Student: The target is an L,D-transpeptidase from Halieaceae, with this sequence: MSLTLLLPLTLSSTASLAAQAPEDVWVAVDTEQLSLVVMQGENPLQVFENIAIGSSGPTLAKRRDDGTTPLGEFTITEIRPSQRFELFLAINYPNLDHTERAFLDERIGVEEYRALRYELDRGQPPPQGTSLGGQLGIHGLGAGDIKVHETVNWTEGCIALTNEQLLELVKWVVVGTKVVVR

The starting minibinder is: MARRRLDRRLRRIIRREIKKIMRKVLRKLHRANIRTDDPEERERLKKAADEAVAVFKALLEAVE

Computed backbone of the complex, before any changes:
Amino acid sequence: MSLTLLLPLTLSSTASLAAQAPEDVWVAVDTEQLSLVVMQGENPLQVFENIAIGSSGPTLAKRRDDGTTPLGEFTITEIRPSQRFELFLAINYPNLDHTERAFLDERIGVEEYRALRYELDRGQPPPQGTSLGGQLGIHGLGAGDIKVHETVNWTEGCIALTNEQLLELVKWVVVGTKVVVR
Amino acid sequence: MARRRLDRRLRRIIRREIKKIMRKVLRKLHRANIRTDDPEERERLKKAADEAVAVFKALLEAVE
């Protein structure tokens, strides 16, 4: 008798959580205004000001360790705790556009291009150790100095929010959420 | 008129270089602050960043 009761509750719980995931939610990062906006369709849901990006600014032509933040369309591939930064929301850099640009610009050779394309064509996370770099995402400030964060772009290429802003952001996003960097 | 433009252009170049150095110093202090887990070292680094900003403001005013 109790078996029938458990089945409805479990199905309802899982279906409700999946159905409550925000539809058409994406993240817009403005590298000139240094803002991050949670969007639903074309409607802004929440705006975060005074973000920080890579110390060398935005680029369509990123290389490993060049301090730049890549422009383009990405997706969140992982949301994980970070001892240093509270949370880390990984993105799928290098994406296809950066890979194609780099190959056409001769910034990567055929071997790196094939390795990147192999994973990207299969919908898998791209290799993180090529000449284009990797391990990029959105993270918090950790114990960092808020005054310096608001004064300079200080990351090696990631997008940094305050810890409070990051905790608000993760209420809206999931693995698969689109991140557009402009 | 030409002398004024040359002076203003030179001052603008020097101020831009001062700002570049300021940003580099602040980034290094900030990254050190993030890496340490010693509260006393963190406070010293924040104070050093405040002092650096004050010095750079004085330099920018001197070249204004």

Tutor: The structures and binding effects described here may be plausible, but all are computed and none is measured.

Student: What does R42V do to the binder?

Tutor: It is predicted to weaken binding. R42, on the binder's second helix, rests against the target's A143, and with valine the model finds no convincing placement for the binder. Valine may be too short to reach. The starting design remains the incumbent, our best so far.

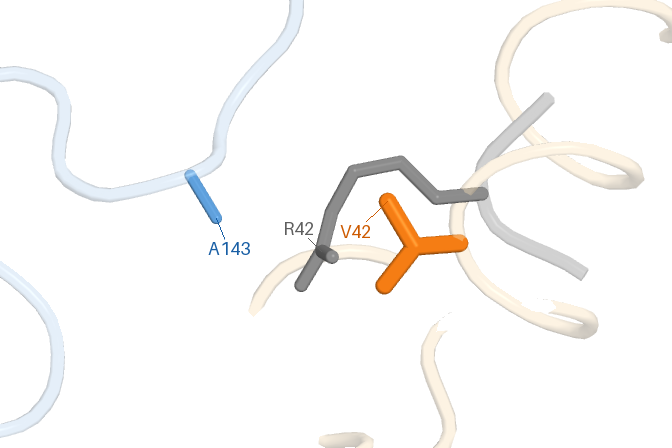
R42V beside target A143, with the old side chain gray, the new one orange and target residues blue. Throughout, dashed lines are the polar contacts of just the one model drawn; only those that persist from model to model count as bonds in the text.

Student: And R31E, on the first helix?

Tutor: That swap is computed to be unfavorable. R31 hydrogen-bonds to the backbone of target W154 and T155 and forms a salt bridge with E156. The variant has no reliable pose, but glutamate would plausibly be repelled by E156.

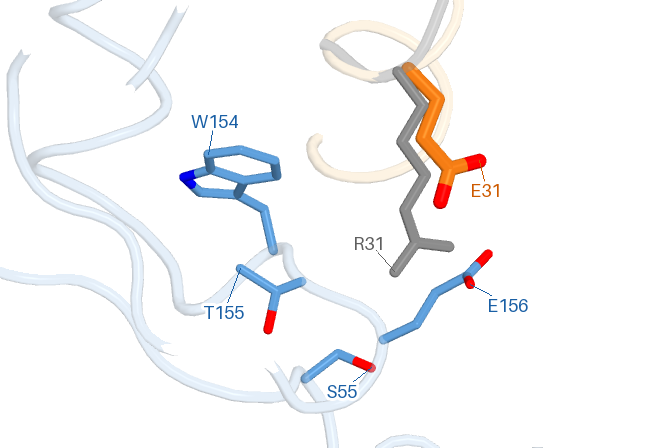
R31E with target S55, W154, T155 and E156.

Student: How does I34M fare?

Tutor: It is less likely to bind, by the model. I34, on the first helix, lies against the target's loop residues R84, F85 and W154. Methionine is also hydrophobic, but its longer, flexible chain may fit less well. Its contacts are uncertain.

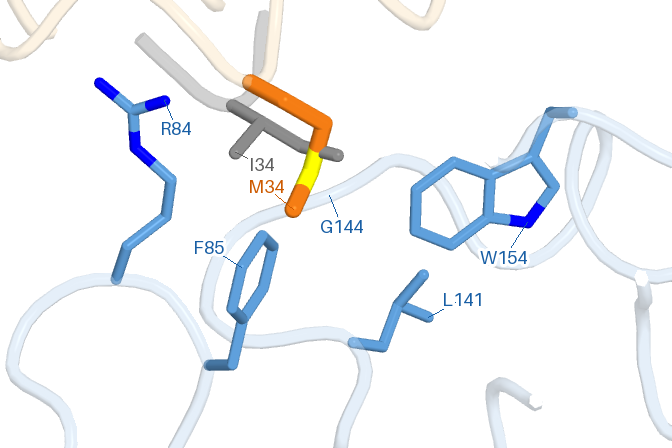
I34M among target R84, F85, L141, G144 and W154.

Student: What about I34V?

Tutor: This is expected to reduce affinity too, and no clear pose emerges. Valine keeps isoleucine's branching but has one carbon fewer, so it may cover less of the target's F85 and W154 rings.

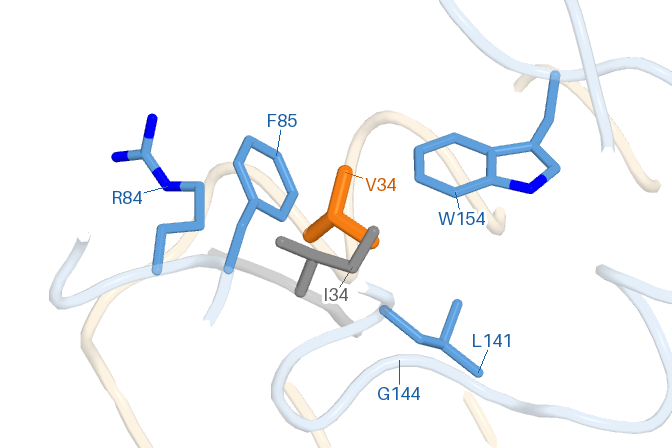
I34V near target R84, F85 and W154.

Student: What happens with H30M?

Tutor: It is predicted to strengthen binding greatly. H30, on the first helix, touches target G144, D145, V148 and W154. Methionine keeps those neighbors and also reaches H149. A flexible, nonpolar chain probably settles against V148 and W154 better than a rigid, polar ring. This variant becomes the incumbent.

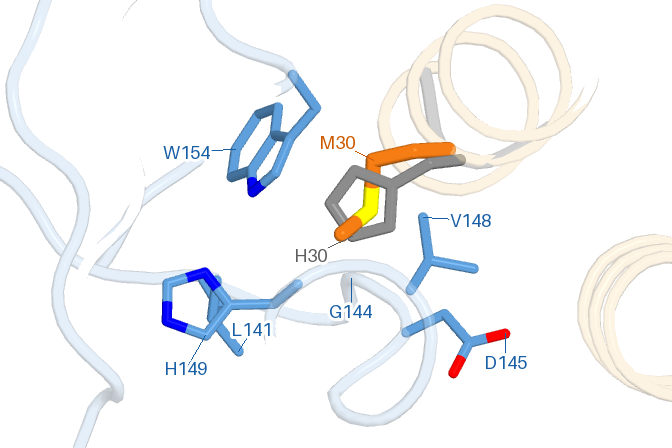
H30M with target G144, D145, V148, H149 and W154.

Student: With M30 in place, what does R42Y do?

Tutor: The model predicts that it strongly destabilizes the complex. Arginine leans on target A143, whereas the tyrosine variant cannot be placed with confidence. A stiff ring may be a poor substitute for arginine's long, charged chain.

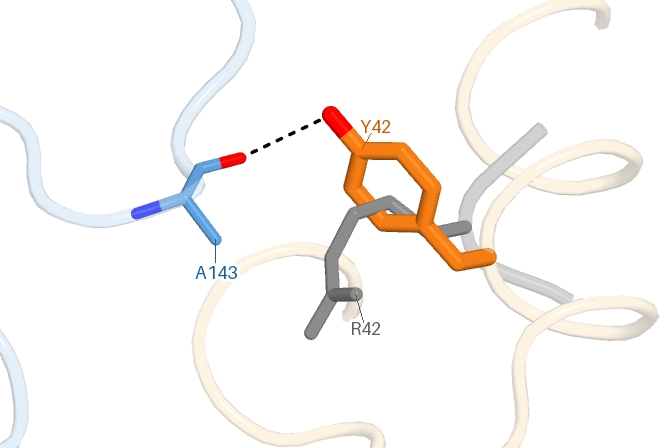
R42Y next to target A143.

Student: And M30L?

Tutor: Affinity is expected to fall sharply. M30 nestles among target G144, D145, V148, H149 and W154, while leucine yields no dependable pose. Hydrophobicity alone seems insufficient here, and methionine's slender, unbranched shape probably matters.

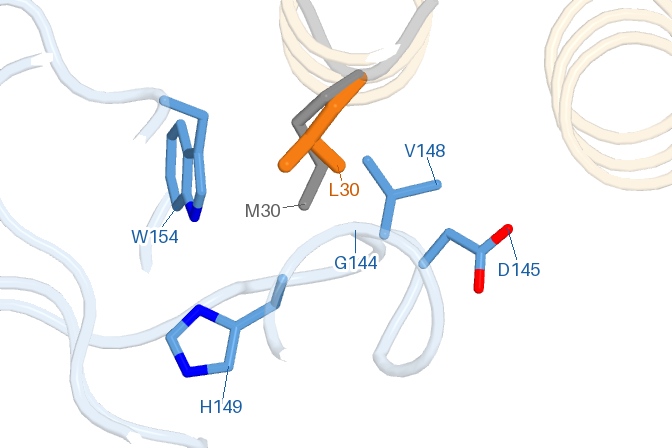
M30L amid target G144, D145, V148, H149 and W154.

Student: How does I34Y compare with the incumbent?

Tutor: Predicted binding is about unchanged. Tyrosine stays against target F85 and W154, gives up R84 and hydrogen-bonds to E156. Elsewhere, binder M22 meets target T151, binder A49 meets target D145, and binder R35 forms a salt bridge with E156. The bridge from binder D50 to target K147 is lost. These gains and losses may cancel, and the incumbent keeps I34.

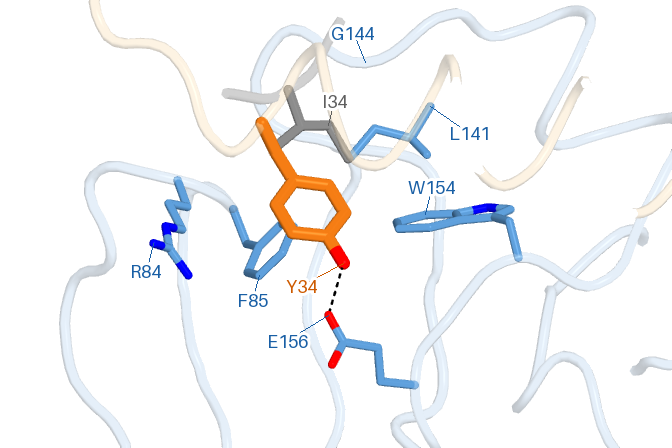
I34Y with target R84, F85, W154 and E156.

Student: What is the outcome for D50V?

Tutor: It is computed to be highly unfavorable. D50, on the second helix, pairs with the target's positively charged K147. Valine cannot form that salt bridge, which may explain why the binder's position becomes uncertain. I34Y loses the bridge at no evident net cost, but it gains other contacts.

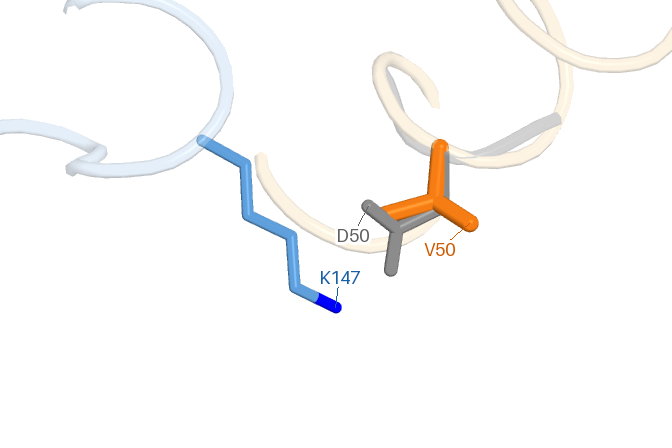
D50V overlaid on the earlier design's pose, beside target K147.

Student: What about L26V?

Tutor: That variant is much less likely to bind, by the model. L26, on the first helix, sits against target V148, T151 and V152. There is no trustworthy structure for the variant, but the shorter valine would probably leave a gap over this largely nonpolar patch.

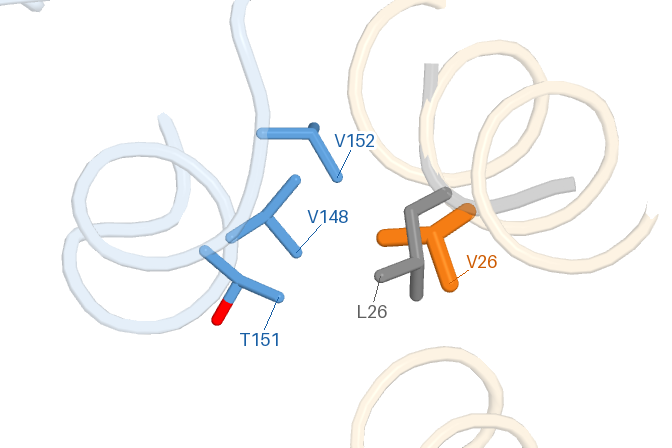
L26V laid onto the earlier pose, with target V148, T151 and V152.

Student: And A49E?

Tutor: It is predicted to weaken binding severely. A49, on the second helix, only grazes target D145 and V148. Glutamate would bring bulk and negative charge close to that aspartate, so crowding or repulsion is plausible, though the model settles on no arrangement that could show it.

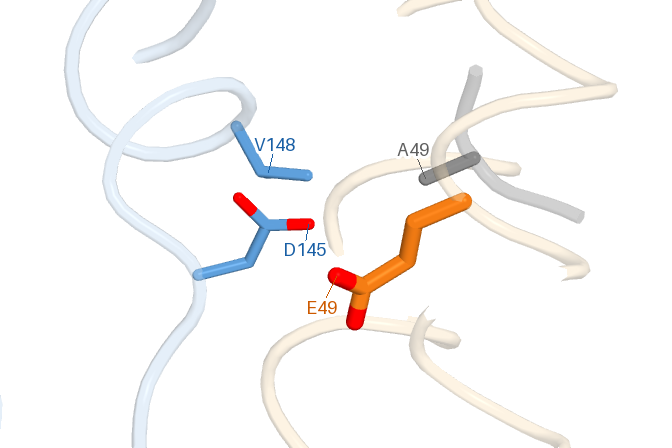
A49E near target D145 and V148.

Student: How does R42I turn out?

Tutor: It is expected to reduce affinity. Isoleucine only brushes target A143, where arginine makes fuller contact. Binder R27 gains a hydrogen bond to the backbone of target N153, and binder R35 a salt bridge with target E156, but these apparently do not compensate. As with valine and tyrosine, arginine's reach or charge may be what is missing.

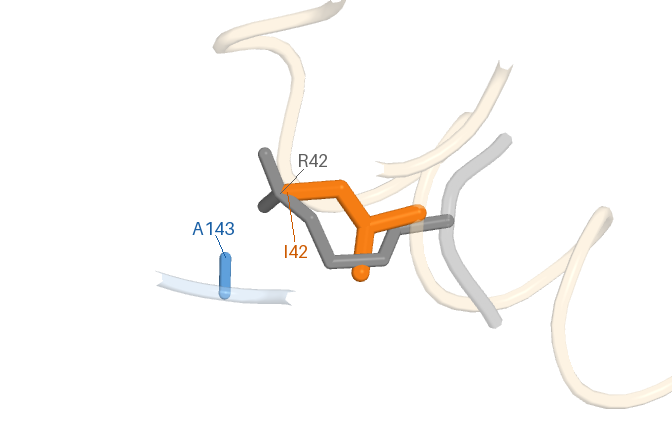
R42I alongside target A143.

Student: What does K46L do?

Tutor: The swap is predicted to destabilize the complex markedly. K46, on the second helix, lies against target D145, and the leucine variant has no well-defined binding mode. Although lysine forms no salt bridge in the modelled structure, its positive charge may suit that acidic neighbor.

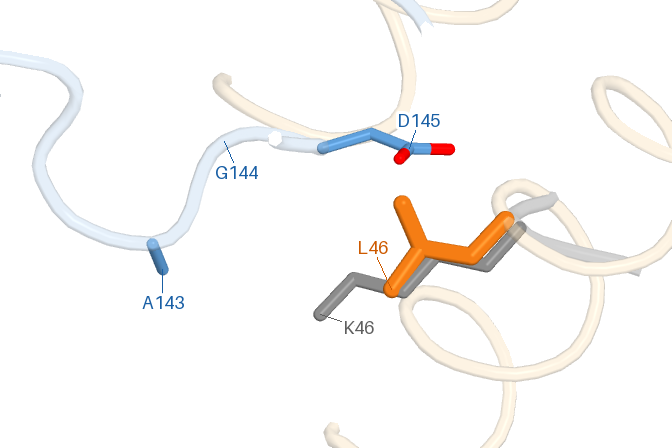
K46L superimposed on the earlier pose, with target A143, G144 and D145.

Student: And M30K?

Tutor: By the model, binding becomes far less likely. Methionine's contacts, including target V148, H149 and W154, give way to an uncertain pose. Lysine is also long and unbranched, so the likely problem is the cost of burying its charge.

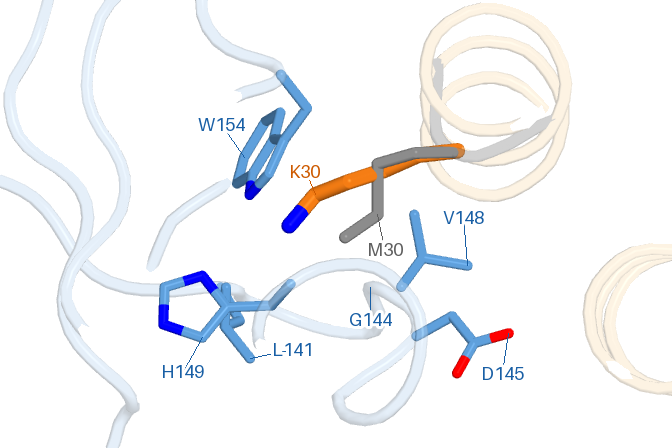
M30K placed on the earlier pose, among target D145, V148, H149 and W154.

Student: What comes of V53I?

Tutor: It is predicted to stabilize the complex. V53, on the second helix, has no consistent contact with the target, whereas isoleucine reaches K147 and T151. The extra carbon seems to close a small gap while keeping the same kind of side chain. V53I joins H30M in the incumbent.

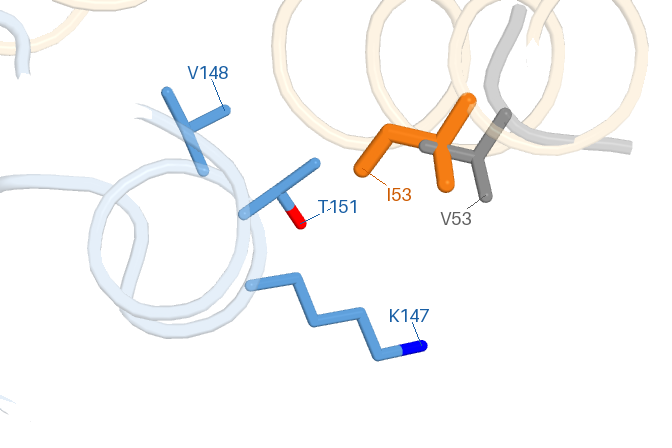
V53I with target K147, V148 and T151.

Student: How does R31Y fare?

Tutor: It is expected to enhance affinity. In the incumbent, R31 touches target E156 and forms a salt bridge with it. Tyrosine rests against target W154 instead, and contact between the aromatic rings may be worth more than an exposed charge pair. Unlike glutamate, it also puts no negative charge near E156. This swap is carried forward.

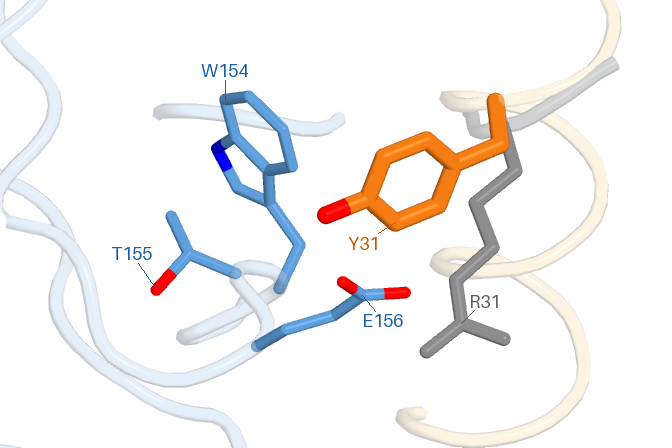
R31Y beside target W154, T155 and E156.

Student: What about M30R?

Tutor: That is computed to be very unfavorable. Methionine fits against target G144, D145, V148, H149 and W154, but arginine leaves the model without a credible pose. As with lysine, a charged group probably suits this site poorly, even with D145 nearby.

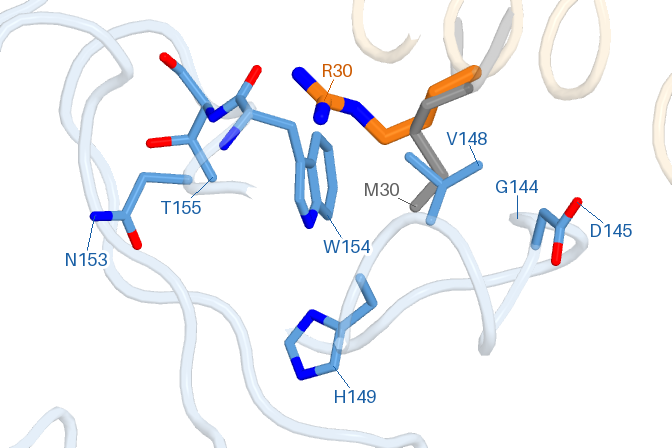
M30R set onto the earlier pose, with target G144, D145, V148, H149 and W154.

Student: Which design is best overall?

Tutor: The one carrying H30M/R31Y/V53I. It is predicted to bind far more strongly than the start, and its interface is modelled with confidence. Its sequence is: MARRRLDRRLRRIIRREIKKIMRKVLRKLMYANIRTDDPEERERLKKAADEAIAVFKALLEAVE

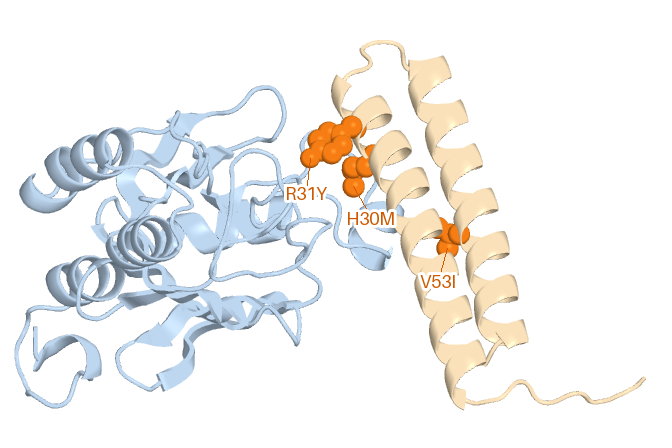
The final complex, with the target pale blue, the binder pale orange and the side chains of H30M/R31Y/V53I as orange spheres.

Student: So what does this target want from a binder?

Tutor: The predictions favor close, mostly nonpolar packing by the binder's first helix. Methionine at 30 brings the largest gain, fitting against target V148, H149 and W154. Binder R27, Y31 and I34 also gather around W154, with R27 hydrogen-bonding to its backbone and I34 extending to target R84 and F85. Tyrosine is tolerated at 34. Binder L26 covers target V148, T151 and V152, with M22 and R23 alongside, though no swap tests positions 22, 23 or 27.

On the second helix, the predictions favor isoleucine at 53, aspartate at 50 facing target K147, a small residue at 49, and long, positive side chains at 42 and 46, although those two are not among the final design's contacts.

They argue against leucine or a positive charge at 30, glutamate at 31 or 49 near the target's acidic residues, shortening 26 or 34 to valine, methionine at 34, and trading the charges at 42, 46 or 50 for hydrophobic side chains.